# Edits to a nanobody against Q08BA6

The starting design was a 123-residue nanobody, modelled with all three CDR loops against its target, the protein with UniProt accession Q08BA6.

Target sequence: ESEYEERRDAEARRVKSGIKQASIFTLEECARIEAKIDEVVAKADKGLYREHTVDRAPLRNKYFFGEGYTYGAQLEKRGPGQERLYSKGEVDDIPDWVHELVIDRLVTHGVIPEGFVNSAVINDYQPGGCIVSHVDPIHIFERPIVSVSFFSDSALCFGCKFLFKPIRVSEPVLHLPVRRGSVTVLSGYAADDITHCIRPQDIKERRAVIILRKTRADAPRLDS

Starting nanobody: EVQLVESGGGLVKPGGSLRLSCAASGRTFYEFTAAWFRQAPGKEREFVSAIWSGGSTNYADSVKGRFTISRDNAKNSLYLQMNSLRAEDTAVYYCAADHMVLYGYLPEEYDYWGQGTLVTVSS

Predicted complex (target, then binder):
């Protein structure tokens, strides 16, 4: 019992060692970016993006820009390391506003080096939406993994197990607040050695996140 | 570098109001998380309220509904509107700020602090 609690506390500290979080985006900047996210949603609803740019799920839609990859039910084969990048041109390019309003600001603040980002995904959650426990695929993406939160506050949970029928989520090792306008940077143990999720109870209002990554030069691609 | 200077403290009767100001110097204060803490005589410094760059706020339970945190980025200033003041609100109030604030209520999360302004709530 005491030994179990000590191990959980030690793991929480290891997770924290791989997390940086900073306030960067002001209320006004968030509002401008959120309006652009709404434009993406509207364009997607009109069917104006390439097929692999938009992935729809109950209470959560994903919009892939620059690079996209197979995951979950999209996988041709099960097991670790099976994710593949879609062929070049299968997803839309990163919109200019993402560069101007988000990426360039992160570069100016030293969060990421210039030219690092070639993949941007927007996850758009309705109340009660979630994302199951996962690790961003190590064979596809370099570290760090950078995200910026919009619309509402939520939390990123580490180390949860998702059970289904009905959905049940175990207690996290770490419950990390992700606040509107804040930048979260995952590396080390937090990015590689423990899963993360967003629980349905942690999405109380519409929330979006922009996730910015660099694909590995040796990342496997469909058709190669 | 950020320097923070509080003002607006004073003597006020129970049920009264005060507005505290914190003037910041330095670039990029508008990007910081900013907060108010307070310290009564003989007690440890306690969290009052915080505001993140994107507009999120948090309040200690003891002040919810009575105090309002706000900021004016054009003036590089943080404010605390204190209404319905009580004797237990008597304290030195400190302004704090940092880029790297996770929970907001922990004093060790903040590198920049003002010197404080005294609020006395007394008949």
């Amino acid at each position: 019992e005491s030994e179990y609690e000590e191990r959980r506390d030690a793991e929480a500290r290891r997770v924290k060692s791989g997390i940086k979080q900073a306030s960067i985006f002001t209320l006004e900047e968030c509002a401008r970016i959120e309006a652009k996210i709404d434009e993406v949603v509207a364009k997607a609803d009109k069917g104006l993006y390439r097929e692999h740019t938009v992935d729809r799920a109950p209470l959560r839609n994903k919009y892939f820009f620059g690079e996209g990859y197979t995951y979950g039910a999209q996988l041709e084969k099960r097991g670790p390391g099976q994710e593949r990048l879609y062929s070049k041109g299968e997803v839309d390019d990163i919109p200019d506003w993402v560069h101007e309003l988000v990426i360039d600001r992160l570069v100016t603040h030293g969060v990421i080096p210039e030219g690092f980002v070639n993949s941007a995904v927007i996850n758009d959650y309705q109340p009660g939406g979630c994302i199951v426990s996962h690790v961003d695929p190590i064979h596809i993406f370099e570290r760090p993994i950078v995200s910026v939160s919009f619309f509402s506050d939520s939390a990123l949970c580490f180390g949860c197990k998702f059970l289904f029928k009905p959905i049940r989520v175990s207690e996290p090792v770490l419950h990390l607040p992700v606040r509107r306008g804040s930048v979260t940077v995952l590396s080390g143990y937090a990015a590689d050695d423990i899963t993360h999720c967003i629980r349905p109870q942690d999405i109380k209002e519409r929330r979006a996140v922009i996730i910015l990554r660099k694909t590995r030069a040796d990342a496997p691609r469909l058709d190669s | 570098e950020v320097q923070l200077v509080e003002s607006g403290g004073g003597l006020v009767k129970p049920g009264g109001s005060l507005r505290l100001s914190c003037a910041a110097s330095g670039r990029t204060f508008y990007e910081f998380t900013a907060a108010w803490f307070r310290q009564a005589p003989g007690k440890e410094r306690e969290f009052v309220s915080a505001i993140w760059s994107g507009g999120s706020t948090n309040y200690a339970d003891s002040v919810k509904g009575r105090f309002t945190i706000s900021r004016d980025n054009a003036k590089n200033s943080l404010y605390l509107q204190m209404n319905s003041l009580r004797a237990e609100d008597t304290a030195v109030y400190y302004c704090a700020a940092d880029h790297m604030v996770l929970y907001g209520y922990l004093p060790e999360e903040y590198d920049y602090w003002g010197q404080g302004t005294l609020v006395t709530v007394s008949s």

Numbering is sequential along each chain and follows no antibody scheme. CDR3 lay on the target strands carrying Gln21 to Ser23 and Leu176 to Pro177. CDR2 met the target loops around Phe25, Asp153 and Arg179, while CDR1 reached target Ser23, Thr26 and the helical Arg105 and His109. All structures and changes in binding described here were computed, not measured.

## His99 to Thr and Leu102 to Phe

In CDR3, His99 hydrogen-bonded to the backbone of target Ser23 through both main chain and side chain, and Leu102 rested on target Gln21 and Leu176. With Thr and Phe in their places, predicted binding weakened sharply.

The mutant could not be placed reliably, so its apparent contacts meant little. Losing the imidazole's bond or crowding the strands with a ring could each have been responsible.

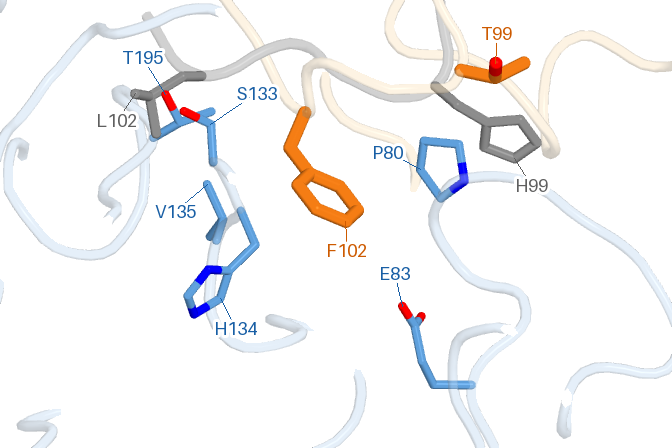
Leu102 to Phe and His99 to Thr, with old side chains overlaid in gray, new ones in orange, and target residues including Glu83, His134 and Val135 in blue. In every panel, a dashed line is a polar contact in that particular model; the discussion ignores those that don't recur across predictions.

## Glu31 to Thr and Leu102 to Gln

Glu31 in CDR1 formed a salt bridge with target Arg105 and both bonded to and leaned on target His109, while Leu102 lay against the strands. Changing them to Thr and Gln made the predicted hold on the target much looser.

No dependable pose emerged. The pair removed a complementary charge and made a hydrophobic contact polar, and either may have been costly.

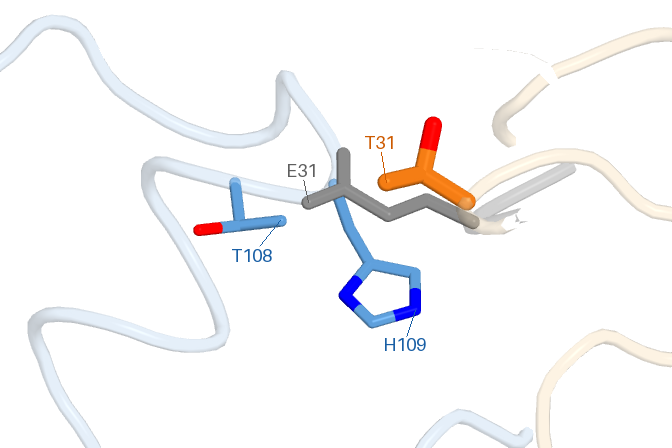
Glu31 to Thr, shown with target Thr108 and His109.

## Ser53 to Tyr

Ser53 in CDR2 hydrogen-bonded to the backbone of target Phe25 and Leu27. Given Tyr here, the nanobody was expected to bind far less strongly.

Its position became uncertain. A serine so close to the target's main chain probably left too little room for a rigid ring.

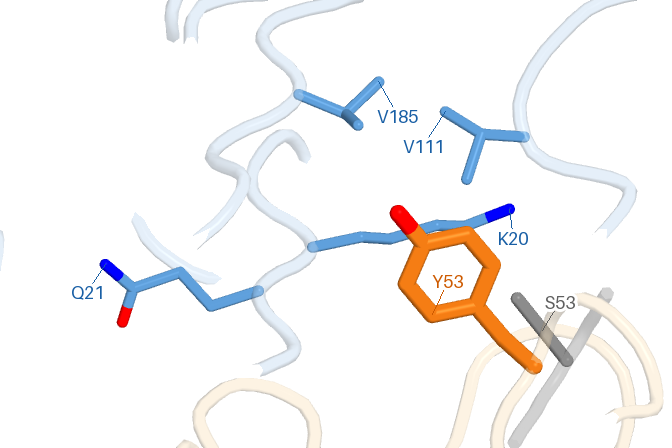
Ser53 to Tyr, shown with target Lys20, Gln21, Val111 and Val185.

## Asn58 to Thr and Leu102 to Met

Asn58 in CDR2 had no steady partner, whereas Leu102 touched target Gln21 and Leu176. In the computational screen, Thr58 with Met102 was predicted to strengthen binding, and this mutant became the parent.

Met102 lay against target Ile19 and Leu176, Thr58 grazed target Arg179, and the binder's Tyr103 gained a backbone hydrogen bond to that arginine. Flexible, nonpolar methionine may have suited the hydrophobic strand surface, although neither edit was tested alone.

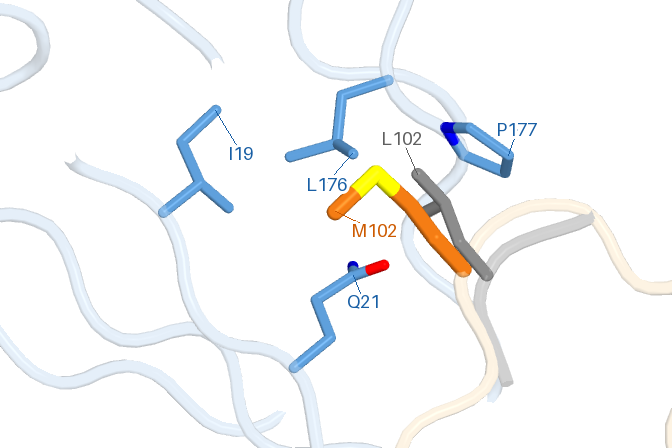
Leu102 to Met, shown with target Ile19, Gln21, Leu176 and Pro177.

## Gly54 to Asn and Thr58 to Asn

Gly54 bonded through its backbone to target Phe25 and Arg180, and Thr58 just reached target Arg179. The computed affinity with Asn at both positions trailed the parent's by a wide margin.

There was no trustworthy pose. Glycine permits backbone angles that other residues resist, which this turn may have needed, but the reversion at 58 could also have contributed.

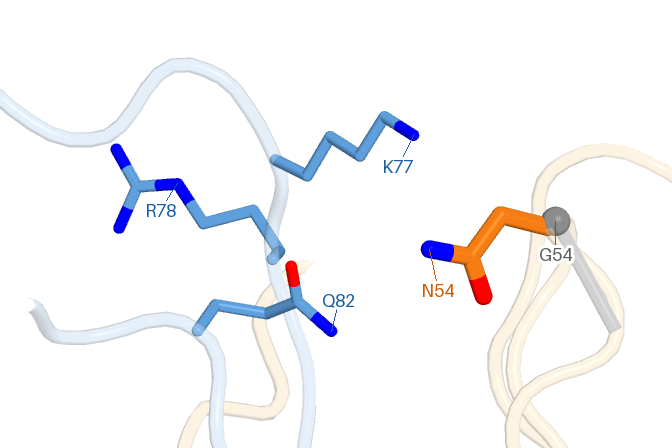
Gly54 to Asn, shown with target Lys77, Arg78 and Gln82.

## Ser53 to Asn and Thr58 to Asn

In this parent, Ser53 hydrogen-bonded to target Ser23, Phe25 and Leu27, while Thr58 sat at the rim. With both changed to Asn, modelled binding fell steeply.

The complex was too uncertain to interpret. A longer amide may have been unable to reproduce serine's close bonds, though its effect was entangled with the loss of Thr58.

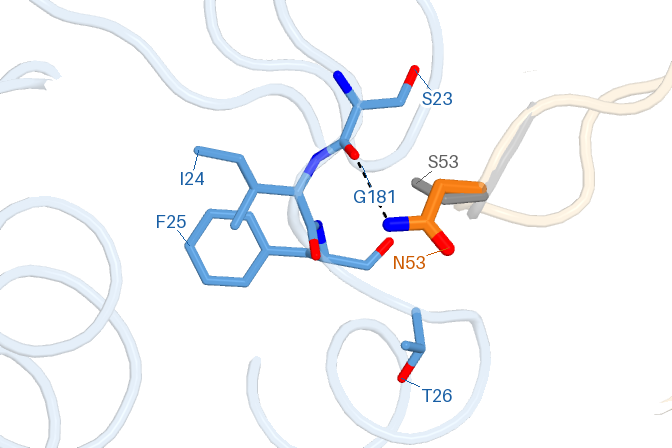
Ser53 to Asn, shown with target Ser23 to Thr26 and Gly181.

## Ser56 to Thr and Thr58 to Asn

Ser56 hydrogen-bonded to target Asp153 and pressed against target Arg179, which Thr58 also brushed. The predicted effect of substituting Thr56 and Asn58 was a far looser grip.

No convincing placement was found. The added methyl might have disturbed the bond to the aspartate, but all three mutants that restored Asn58 fared badly, so that edit could have been a common cause.

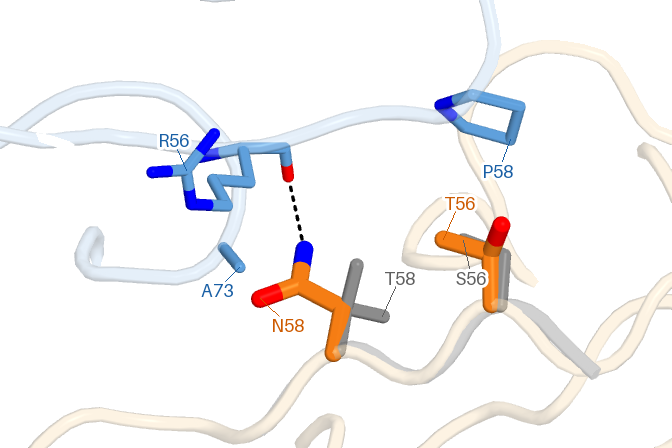
Ser56 to Thr and Thr58 to Asn, shown with target Arg56, Pro58 and Ala73.

## Thr33 to Asn, Trp52 to Tyr and Tyr103 to His

Thr33 bonded to target Ser23, Trp52 leaned on target Arg179, and Tyr103 covered target Pro177 while its backbone bonded to the same arginine. Edited to Asn, Tyr and His respectively, the nanobody was expected to bind much less strongly.

It had no well-defined pose. Shrinking two aromatics plausibly cost packing, but with all three loops altered, no single edit could be blamed.

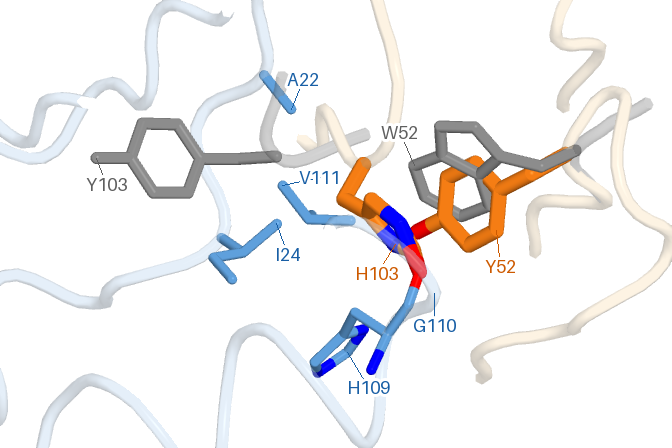
Tyr103 to His and Trp52 to Tyr, shown with target residues including Ala22, Ile24 and His109.

## Tyr30 to Ser, Phe32 to Tyr and Met100 to Trp

Tyr30 rested on target Thr26, Phe32 skimmed target Ser23, and Met100 lay over target Gln21 and Ala22. The combination of Ser30, Tyr32 and Trp100 was predicted to strengthen binding, and all three were carried forward.

Trp100 spanned target Lys20 to Ala22, and Met102 added target Gln21. Ser30 and Tyr32 made only glancing contact. The broad indole may have supplied the gain, though it was not isolated. The improvement came despite the loss of Glu31's packing against target His109 and of backbone bonds from Gly54 to target Phe25 and from Tyr103 to target Arg179.

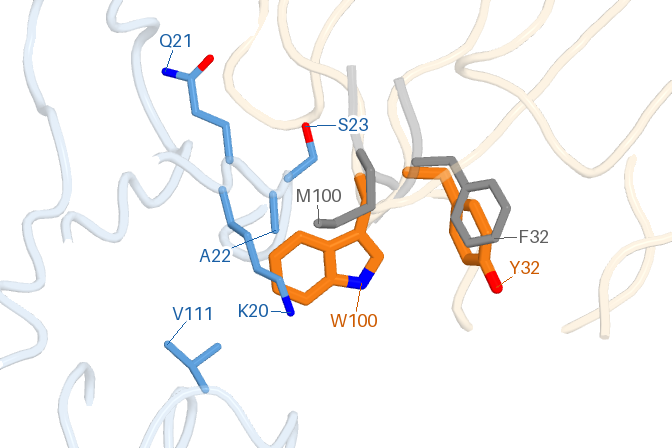
Met100 to Trp and Phe32 to Tyr, shown with target Lys20 to Ser23 and Val111.

## Tyr32 to Phe, Thr58 to Arg and Trp100 to Met

Tyr32 and Thr58 lightly touched target Ser23 and Arg179 respectively, while Trp100 covered target Lys20 to Ala22. The predicted affinity conferred by Phe32, Arg58 and Met100 fell far short of the parent's.

The pose was unreliable. Giving up the indole and placing a positive charge near target Arg179 were both plausible costs.

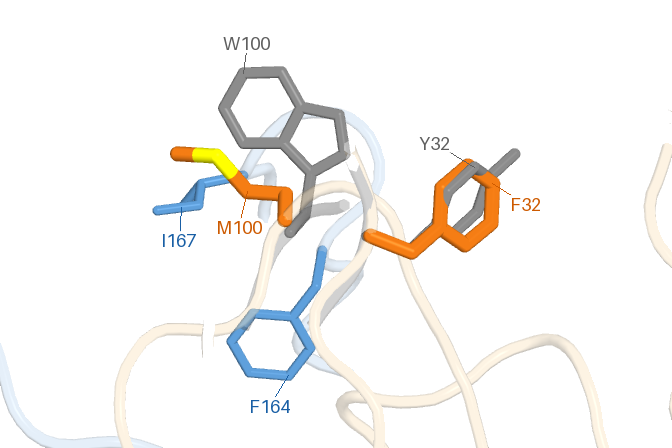
Trp100 to Met and Tyr32 to Phe, shown with target Phe164 and Ile167.

## Tyr32 to Phe, Trp100 to Met and Tyr103 to His

Tyr32 was marginal to the interface, whereas Trp100 and Tyr103 lay on the target strands, the latter at Pro177. With Phe32, Met100 and His103, computed binding weakened greatly.

The nanobody found no clear seat. Reduced aromatic surface in CDR3 was a reasonable explanation, although a role for the Tyr32 hydroxyl could not be excluded.

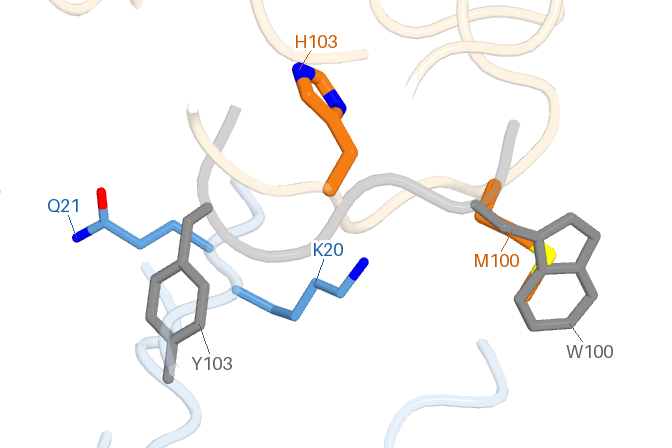
Tyr103 to His and Trp100 to Met, shown with target Lys20 and Gln21.

## Thr33 to Ser

Thr33 in CDR1 hydrogen-bonded to target Ser23. The change to Ser kept the hydroxyl and removed a methyl, and the modelled hold became much looser.

No credible pose remained, and the contacts did not explain so large an effect.

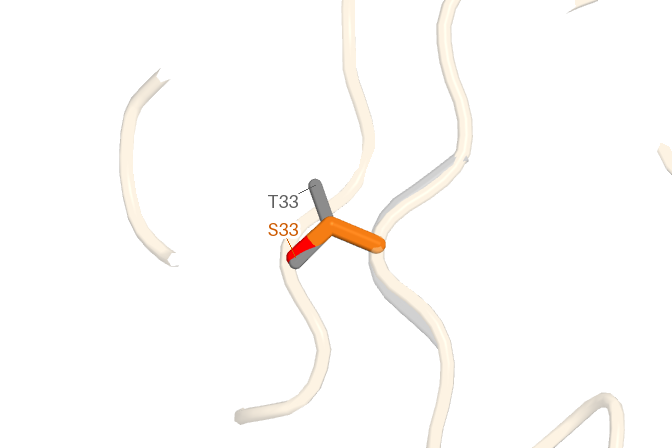
Thr33 to Ser in close-up.

## Thr33 to Ala

Ala removed the hydroxyl through which Thr33 bonded to target Ser23. Edited this way, the nanobody was expected to bind more strongly, and it became the parent.

Ala33 bonded to target Ser23 through its backbone, and the binder's Glu31 backbone and Ser53 side chain gained bonds to that serine too. A small nonpolar residue may have let these groups settle around it. Size alone could not account for this, since Ser had fared so poorly.

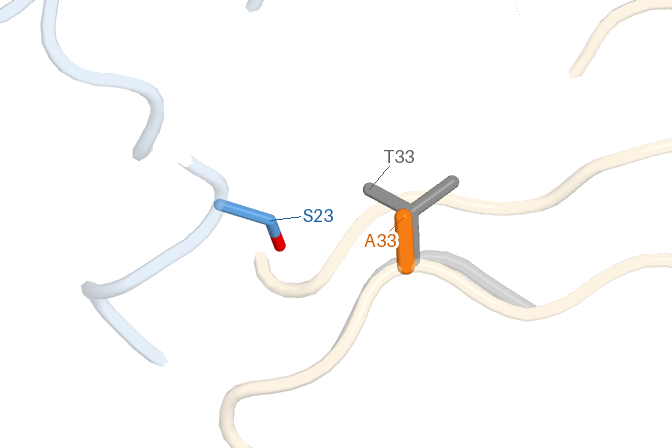
Thr33 to Ala, shown with target Ser23.

## Ser53 to Leu and Tyr103 to Trp

Ser53 bonded to target Ser23, Phe25 and Leu27, and Tyr103 sat on target Pro177. In the screen, Leu53 with Trp103 was predicted to weaken binding, so the parent was kept.

Leu53 retained its backbone bonds and lay against target Ser23 and Ile24, but the hydroxyl's bonds were gone, and Glu31 lost its contacts with those two residues. Trp103 spread across target Lys16, Leu174, Leu176 and Pro177, with a backbone bond to target Arg179. The extra packing apparently did not repay the lost hydrogen bonds, though Trp103 alone remained untested.

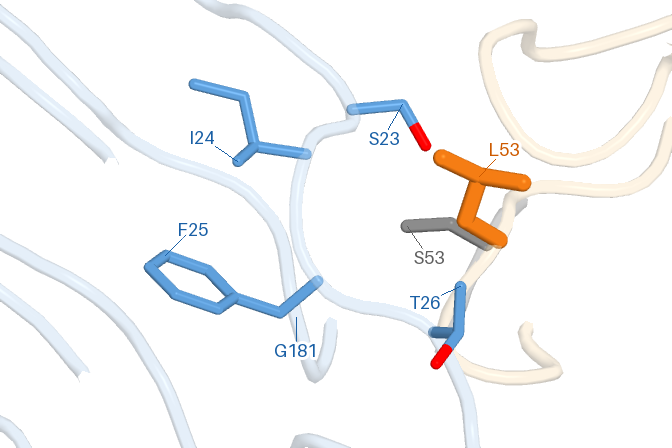
Ser53 to Leu, shown with target Ser23 to Thr26 and Gly181.

## The resulting design and what the target favored

The best design was the Thr33 to Ala mutant, which also carried Tyr30 to Ser, Phe32 to Tyr, Asn58 to Thr, Met100 to Trp and Leu102 to Met. It was predicted to bind far better than the start, with a confidently modelled interface.

Final nanobody: EVQLVESGGGLVKPGGSLRLSCAASGRTFSEYAAAWFRQAPGKEREFVSAIWSGGSTTYADSVKGRFTISRDNAKNSLYLQMNSLRAEDTAVYYCAADHWVMYGYLPEEYDYWGQGTLVTVSS

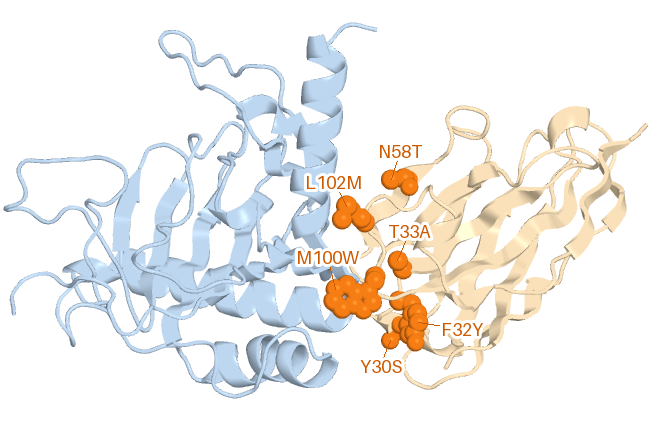
The whole final complex, with the target in pale blue, the binder in pale orange and side chains that differ from the start as orange spheres.

The predictions favored small binder residues around target Ser23 and the adjoining loop: Ala33, Ser53 and probably Gly54, all bonding through their main chains. On the target strands they favored broad or flexible hydrophobic side chains, namely Trp100, Met102 and Tyr103, although these were only assessed in combinations. Every improved design also kept Glu31 for target Arg105 and His109, Ser56 for target Asp153, and Trp52 and Thr58 beside target Arg179.

The clearest things to avoid were Tyr at binder position 53 and Ser at 33. With less certainty, the predictions also argued against other enlargements at 53, 54 or 56, Asn or Arg at 58, Phe or Gln at 102, smaller side chains at 52, 100 or 103, and loss of the negative charge at 31.